# Editing a helical minibinder against a Bacillales PPC domain protein

The target was a PPC domain-containing protein from Bacillales, and the sequence used may represent just one domain of it.

Target sequence: MEKNNRIWSTEGTSKRMIAVRVLPGSDAVQGLIDACQKHGIKAGGIASMIGSFQNAQFMCIEPDPTSKTGASFTGKMDVEGPVELLSGQGLICDQDGDIFIHLHAVMVDKNQKVFGGHIERGYCTVLNTLEVIIVEGEDMILSRENDSETGFIQTVPKSTI

Starting binder sequence: QKTPEERERKRRFYAAMDAAQAKLNRLLEEVEAAGGPDTAEEEARILRESGEEKRRIRKKYPQ

A model of the two together, with the target as the first chain:
Amino acid sequence: MEKNNRIWSTEGTSKRMIAVRVLPGSDAVQGLIDACQKHGIKAGGIASMIGSFQNAQFMCIEPDPTSKTGASFTGKMDVEGPVELLSGQGLICDQDGDIFIHLHAVMVDKNQKVFGGHIERGYCTVLNTLEVIIVEGEDMILSRENDSETGFIQTVPKSTI
Amino acid sequence: QKTPEERERKRRFYAAMDAAQAKLNRLLEEVEAAGGPDTAEEEARILRESGEEKRRIRKKYPQ
């Protein structure tokens, strides 16, 4: 083989910062997708994300000897709310031409149990508020693609110039 | 996605949640546009019922 590159990266420039509040009753991830669409943001990162949810669903990782890496996502886990969203982190990605927010969150319930994982559309409904700062990346796209080494969809950073 | 059945359940979950969200958005827009003295009470009811609908969807598609 030609090259054996163990880091895939691209350089871009931080462009805009948008502040977003997703209102009570709305889906957390869909709200962020809507905000990115409204502002024309196609690539970026979540700089800050806090709030509260009516409920929480998420997936984690577990051992799986049938996968290429020996691990895979759990089924969906479900926690009855209310919960505090202590921290959300994510990337604004492109998956087949659509915005995909690759999002992980840490949450706590009334019993001080801390939990979290991977969050998708439909998983979390905003209770009081979801408040987010998103930084737009220029000259880059974060592409969600099948990755032969892991057997899962993973993010591939690419230049748009 | 592990199996065709798991992929289909995920697709149905997304479709149901998307429809519930679109319904919520439409109902809130209608109440805001109508503007009556009971707007706040109507919005609270719509939010409560939407939350119950979404909870039922999540129970229907636990995996």

The site consisted mostly of target loops, spanning Leu23 to Asp27, Gln54 and Asn55, and Glu120 to Thr125, with Lys76, Asp78 and Glu80 alongside. The 63-residue binder addressed it with two helices. All structures and binding outcomes described here were predicted computationally, and none was measured. Each variant was made from the best design so far, the incumbent, and compared with it.

## 1. F13Y

Phe13, on the binder's first helix, rested against target Gly122 and Tyr123. Changing it to tyrosine reduced predicted binding, and the starting design remained the incumbent. The variant could not be placed reliably on the target. Tyrosine adds only a hydroxyl, so this spot may have lacked room or a partner for a polar group at the ring's tip.

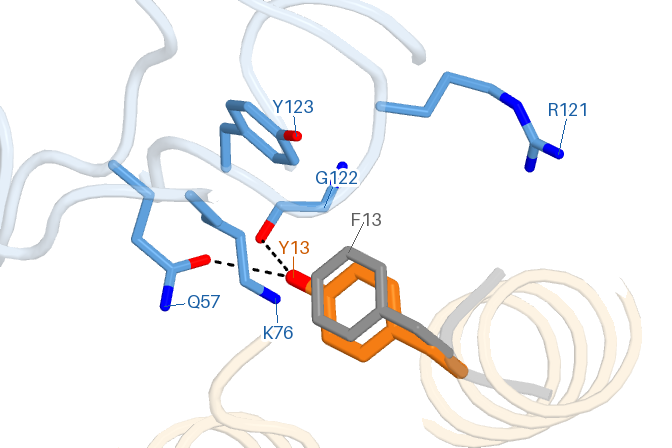
F13Y near target Arg121, Gly122 and Tyr123, with the old side chain in gray, the new one in orange and target residues in blue. Only one of the repeated predictions is pictured each time, with dashes for its possible hydrogen bonds; some don't hold up in repeat predictions, and the text doesn't count them.

## 2. L47I

Binder Leu47, on the second helix, only grazed target Pro24 and Gly25. The swap to isoleucine was predicted to be neutral and was not kept. Ile47 did pack against Pro24, but trading one aliphatic shape for another apparently made little difference there.

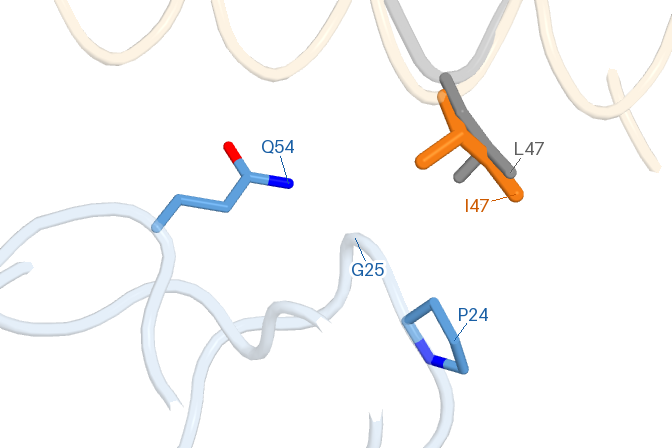
L47I beside target Pro24, Gly25 and Gln54.

## 3. Q21V/R55I/R58G

Binder Gln21 lay against target Ser26 and hydrogen-bonded to the Asp27 backbone, while Arg55 had no persistent contact. Binder Arg58 hydrogen-bonded to target Asn55, Thr125 and the Gly122 backbone, and packed against Asn55 and Gln57.

The triple variant ranked far lower and was discarded. No dependable pose emerged. Neither valine nor glycine can make side-chain hydrogen bonds, and glycine tends to weaken a helix, but the blame could not be assigned to any one edit.

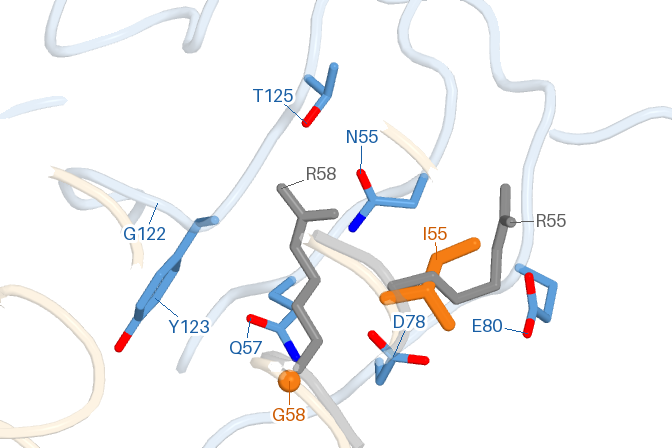
R58G and R55I, overlaid on the earlier design's pose, near target Asn55, Gln57, Asp78 and Glu80.

## 4. F13T

Threonine replaced the binder's Phe13 ring over target Gly122 and Tyr123. Predicted affinity was much lower, so phenylalanine stayed. The binding geometry became uncertain, perhaps because a short, polar, β-branched side chain could not cover the surface that the ring had.

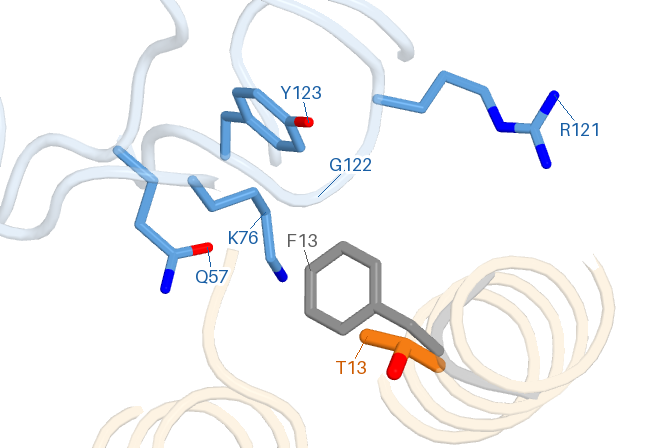
F13T, superimposed on the earlier design's pose, facing target Gly122 and Tyr123.

## 5. F13L

Here leucine took over from binder Phe13 at the same Gly122 and Tyr123 patch of the target. This variant was predicted to bind far worse and was dropped. It too lacked a trustworthy pose. Hydrophobicity alone therefore seemed insufficient, and the flat shape of the ring probably mattered, since glycine leaves its backbone exposed for an aromatic face to lie against.

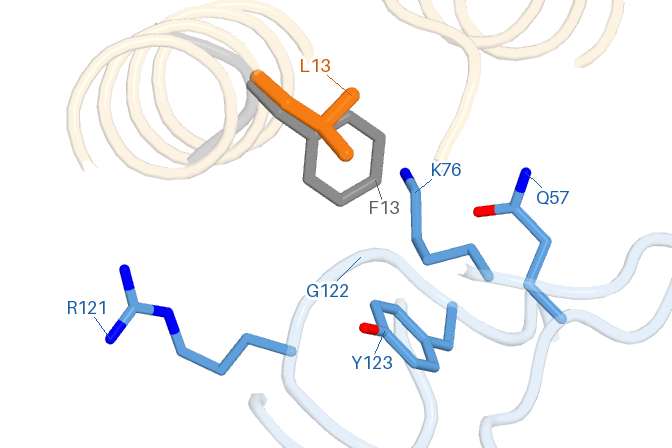
F13L, set onto the earlier design's pose, by target Arg121, Gly122 and Tyr123.

## 6. L24I

Binder Leu24, on the first helix, packed against target Gly25. With isoleucine there the design ranked lower, and the edit was rejected. No convincing complex was modelled. Isoleucine branches closer to the backbone than leucine does, which may have suited the helix or the neighboring target loop less well.

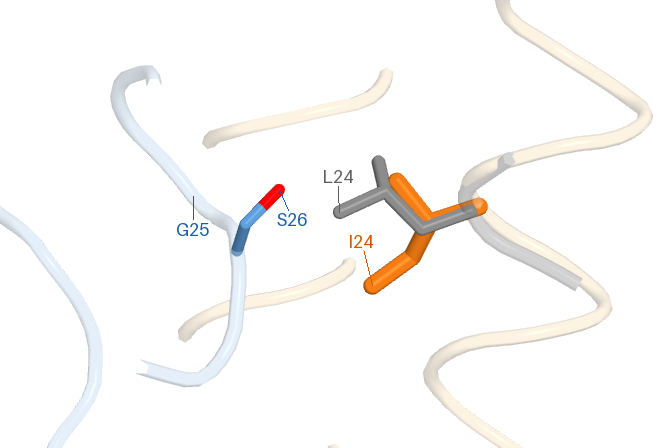
L24I, overlaid on the earlier design's pose, next to target Gly25 and Ser26.

## 7. Y14H

Binder Tyr14 hydrogen-bonded to target Glu120 and leaned on Arg121. Histidine improved predicted binding, and this variant became the incumbent.

His14 kept the hydrogen bond to Glu120, packed against that residue and also bonded to the Arg121 backbone. Elsewhere, binder Leu24 lost its packing against target Gly25. The smaller ring, whose nitrogens can donate or accept hydrogen bonds, plausibly matched this polar stretch better in this version of the binder.

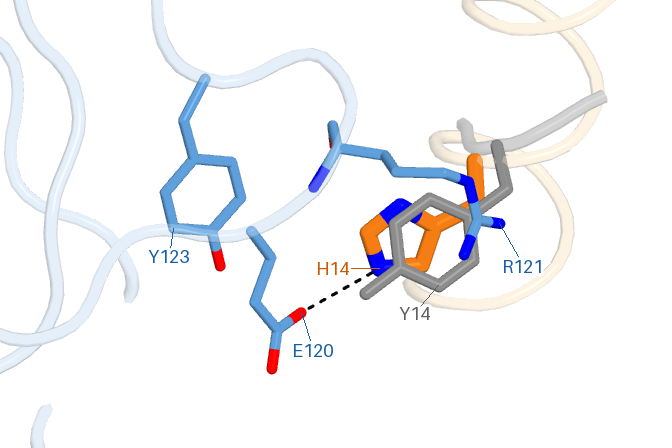
Y14H with target Glu120, Arg121 and Tyr123.

## 8. R58Q

Binder Arg58 reached target Asn55, Gln57, Thr125 and the Gly122 backbone. The change to glutamine was predicted to be beneficial and was carried forward together with His14.

Gln58 packed against Gln57 and hydrogen-bonded to the backbone of both Gly122 and Tyr123. Meanwhile binder Arg55, previously unengaged, settled against target Asn55 and formed salt bridges with Asp78 and Glu80. A compact amide is a good partner for exposed backbone, and removing a bulky positive neighbor may have freed Arg55 to reach the acidic residues.

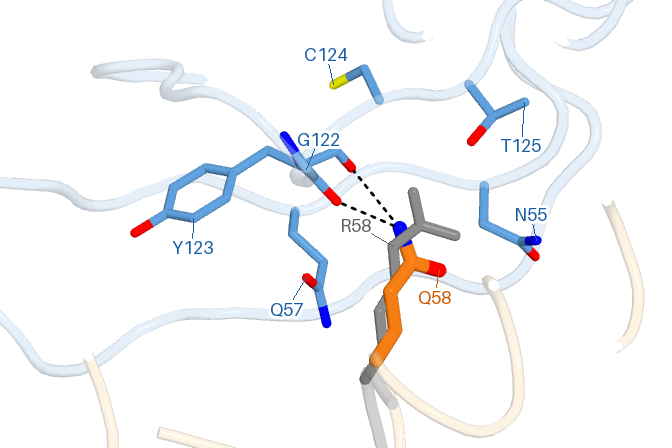
R58Q among target Asn55, Gln57, Gly122, Tyr123 and Thr125.

## 9. Q21E

Binder Gln21 touched target Ser26 and hydrogen-bonded to the Asp27 backbone. Glutamate left predicted binding essentially unchanged, and the incumbent stood. Glu21 preserved both interactions and added packing against Asp27. The two side chains are nearly the same shape and both can accept a hydrogen bond, which probably made them interchangeable in this setting.

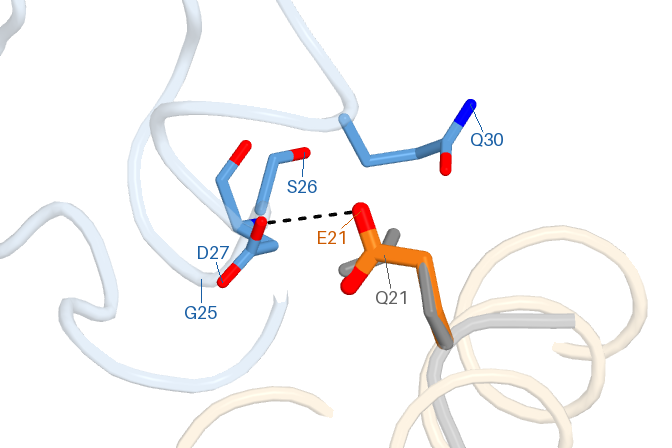
Q21E alongside target Ser26, Asp27 and Gln30.

## 10. L47R

Arginine was substituted for binder Leu47, which made only glancing contact with target Pro24 and Gly25. The variant ranked far lower and was set aside. Its position on the target was unresolved, so there were no contacts to explain the drop, and the slight contact made by leucine hardly accounted for it.

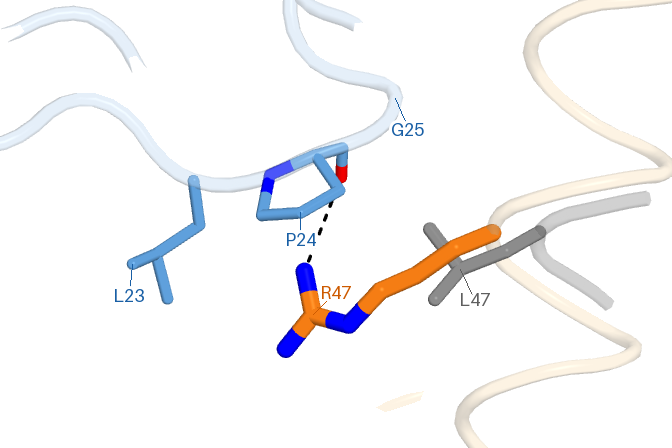
L47R near target Leu23, Pro24 and Gly25.

## 11. E29A

Binder Glu29, on the first helix, had no lasting contact with the target. Alanine made no appreciable difference to predicted affinity and was not adopted. Ala29 stayed clear of the target too, and a helix-friendly residue away from the interface would be expected to change little.

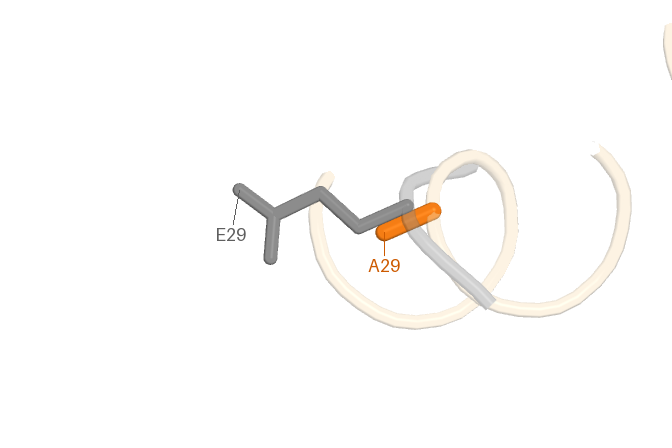
E29A, with no target residue close enough to be drawn.

## 12. K2R/K54T/R55K

In the incumbent, binder Lys2 brushed target Phe73 and Lys54 hydrogen-bonded to the Gly25 backbone. Binder Arg55 packed against target Asn55 and paired with Asp78 and Glu80. Together the edits sharply reduced predicted binding, and none was retained.

Arg2 merely skimmed target Met59. Thr54 lost the Gly25 bond and made only faint contact with Gln54 and Thr125, while Lys55 held Glu80 alone. Binder Leu47 gained packing on Pro24 and Gln58 a hydrogen bond to Asn55, but His14 lost its bond to Glu120 and Lys59 its salt bridge to Glu80. Shorter reach at binder positions 54 and 55 was a likely cost, although the edits were not tested separately.

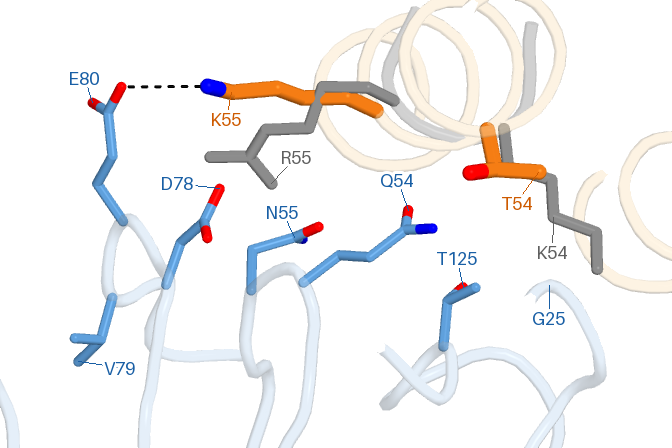
R55K and K54T opposite target Gly25, Gln54, Asn55, Asp78 and Glu80.

## 13. K2Q/L24I/K59A

Binder Lys2 lightly touched target Phe73, Leu24 lay at the fringe of Gly25 and Ser26, and Lys59 formed a salt bridge with Glu80. This combination was predicted to be strongly deleterious, leaving the incumbent in place. It yielded no reliable pose. L24I had already ranked lower by itself in the starting design, and alanine could not pair with Glu80, but their shares of the loss were unknown.

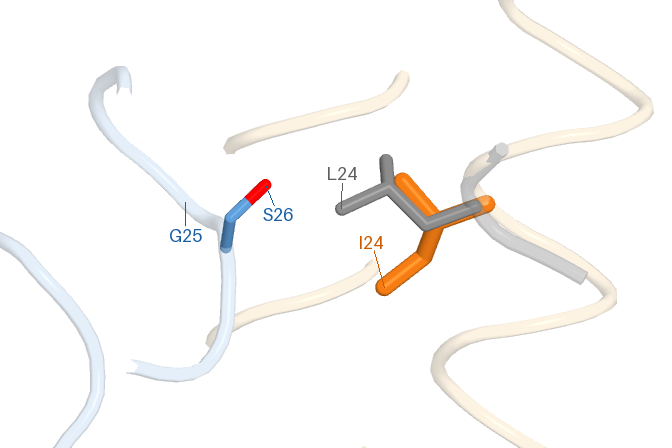
L24I, superimposed on the earlier design's pose, beside target Gly25 and Ser26.

## 14. Q1R/K2F/F13M

In the binder's N-terminal loop, Gln1 and Lys2 grazed target Phe152 and Phe73 respectively, while Phe13 covered Gly122 and Tyr123. Predicted affinity for the triple variant was far lower, and it was not pursued.

Arg1 made only marginal contact with target Ser72, Gly151 and Phe152. Phe2 packed against Met59 and Phe73, and Met13 still lay on Gly122 and Tyr123. These contacts did not explain the result. Loss of the Phe13 ring would fit the earlier variants, though it was not isolated here.

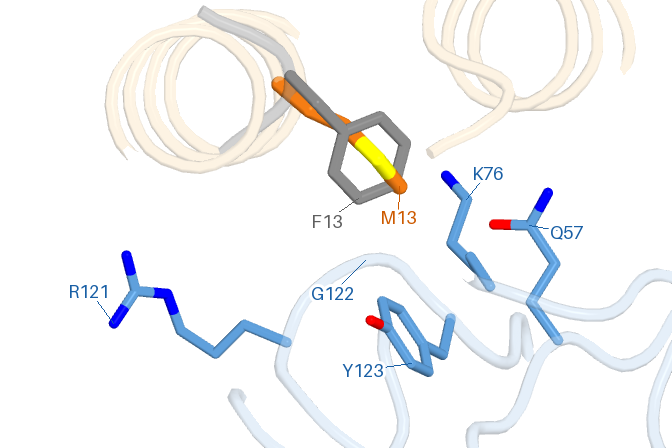
F13M against target Gly122 and Tyr123, with Arg121 nearby.

## 15. F13G

Glycine removed the binder side chain that packed against target Gly122 and Tyr123. The design was predicted to bind much worse, and Phe13 was retained. No clear docking arrangement was found. The edit presumably left the patch uncovered and may also have loosened the first helix.

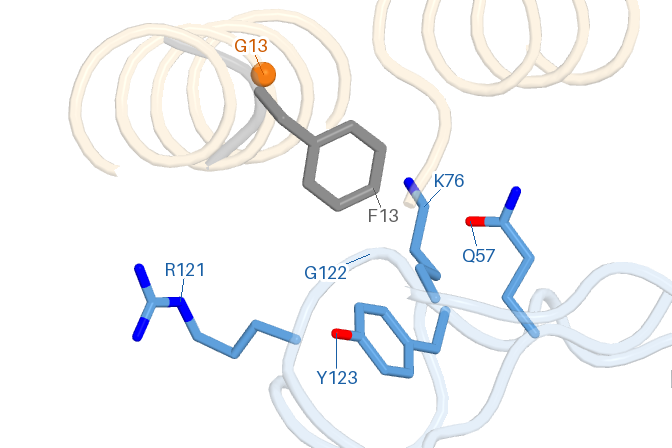
F13G, laid over the earlier design's pose, across from target Gly122 and Tyr123.

## 16. H14Y/Q21E/L47R

Binder His14 engaged target Glu120 and the Arg121 backbone, Gln21 contacted Ser26 and the Asp27 backbone, and Leu47 just reached Pro24 and Gly25. The combined variant ranked higher and became the incumbent, with Gln58 still in place.

Tyr14 again hydrogen-bonded to Glu120 and packed against Arg121. Glu21 kept the Asp27 backbone bond and packed against Asp27 and Gln30, despite lying near the like charge of Asp34. Arg47 lay along Leu23 and Pro24 and hydrogen-bonded to the Pro24 backbone. Binder Leu24 now packed against target Ser26, Ser50 bonded to the Gly25 backbone, and the backbone of Gly51 bonded to Gln54. The salt bridge from binder Lys59 to Glu80 was lost.

Earlier comparisons had favored histidine over tyrosine, found Q21E neutral and strongly disfavored L47R. The edits thus appeared to depend on their context, perhaps jointly seating the binder more closely on the target's Leu23 to Asp27 loop.

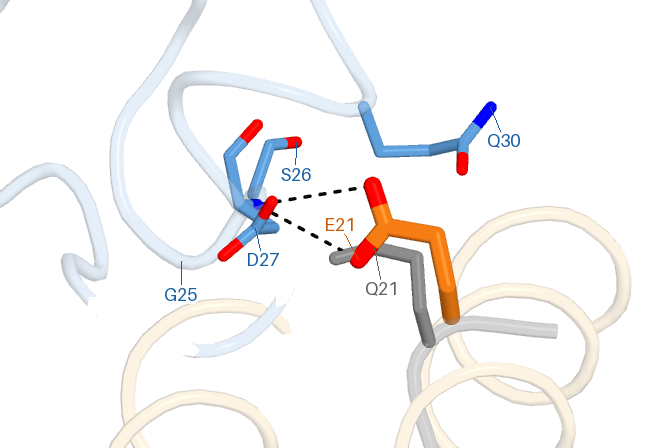
Q21E facing target Ser26, Asp27 and Gln30.

## 17. E21Q

Binder Glu21, which bonded to the target's Asp27 backbone and packed against Asp27 and Gln30 near Asp34, was returned to glutamine. Predicted binding fell steeply, so glutamate was kept.

Gln21 retained only the backbone bond. Binder Gly51 and Gln58 lost their hydrogen bonds to target Gln54 and Asn55 respectively, although Lys59 regained Glu80. Glutamate therefore mattered in this background, having been neutral in variant 9. Both variants that combined Arg47 with Gln21 ranked far lower, suggesting that the arginine needed the acid, possibly to balance its charge.

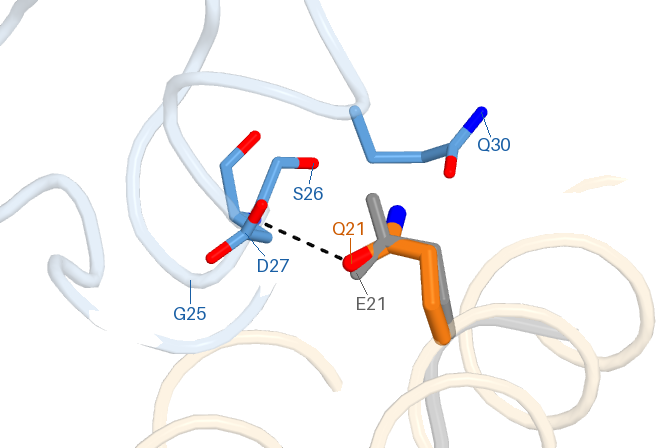
E21Q next to target Ser26, Asp27 and Gln30.

## 18. G51H

Binder Gly51, on the second helix, hydrogen-bonded through its backbone to target Gln54. Histidine was predicted to be highly deleterious and was rejected.

His51 packed against Gln54 and hydrogen-bonded to it, binder Lys54 gained a bond and packing with target Thr125, and Leu24 shifted from Ser26 to Gly25. However, binder Glu21 came away from target Gln30, and Arg47 from Leu23. Glycine had probably allowed a close approach that the bulkier ring disturbed, at a cost the new contacts did not repay.

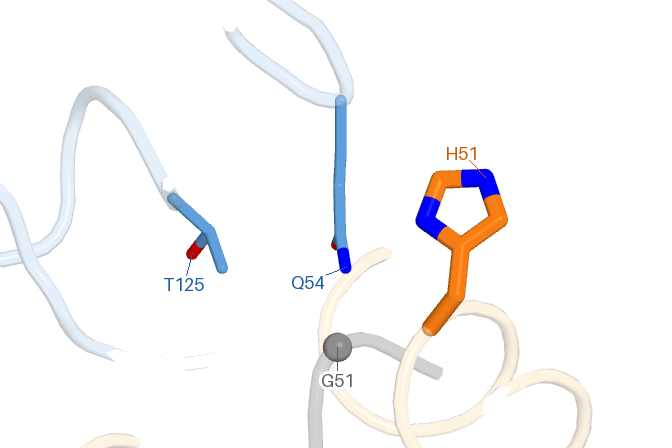
G51H with target Gln54 and Thr125.

## The resulting design

The best design was variant 16, which differed from the start by Q21E/L47R/R58Q, with position 14 back at tyrosine. It ranked far higher than the starting design, and its interface was predicted with confidence.

Final binder sequence: QKTPEERERKRRFYAAMDAAEAKLNRLLEEVEAAGGPDTAEEEARIRRESGEEKRRIQKKYPQ

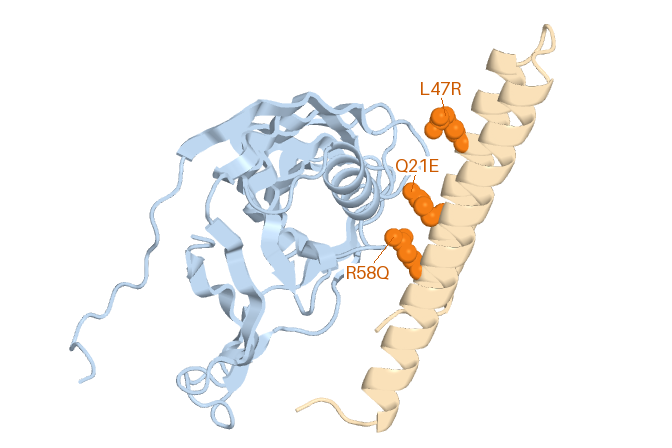
The whole final complex, with the target in pale blue, the binder in pale orange and the side chains that differ from the start as orange spheres.

## What this target wants from a binder

On the binder's first helix, the predictions favored phenylalanine at position 13 over target Gly122 and Tyr123, with Met17 also on Gly122. Position 14 suited a ring able to hydrogen-bond to target Glu120, and both histidine and tyrosine served in different backgrounds. Binder Asp18, never varied, supplied an acid for target Arg121.

Along the target's Leu23 to Asp27 loop, the favored arrangement was binder Glu21 together with Arg47, leucine at 24, and Ser50 and Lys54 bonding to the Gly25 backbone. Further along the second helix, the predictions favored glycine at 51 beside target Gln54, and glutamine at 58 for the Gly122 and Tyr123 backbone. Binder Arg55 provided a long basic side chain for target Asp78 and Glu80, and the Tyr61 backbone bonded to target Lys76.

The predictions argued against replacing binder Phe13, putting isoleucine at 24, adding bulk at 51, or using Arg47 without Glu21. Shortening Lys54 and Arg55 was also suspect, though tested only alongside other edits. Extra contacts were no guarantee of better predicted binding, and an edit's value could change with the residues around it.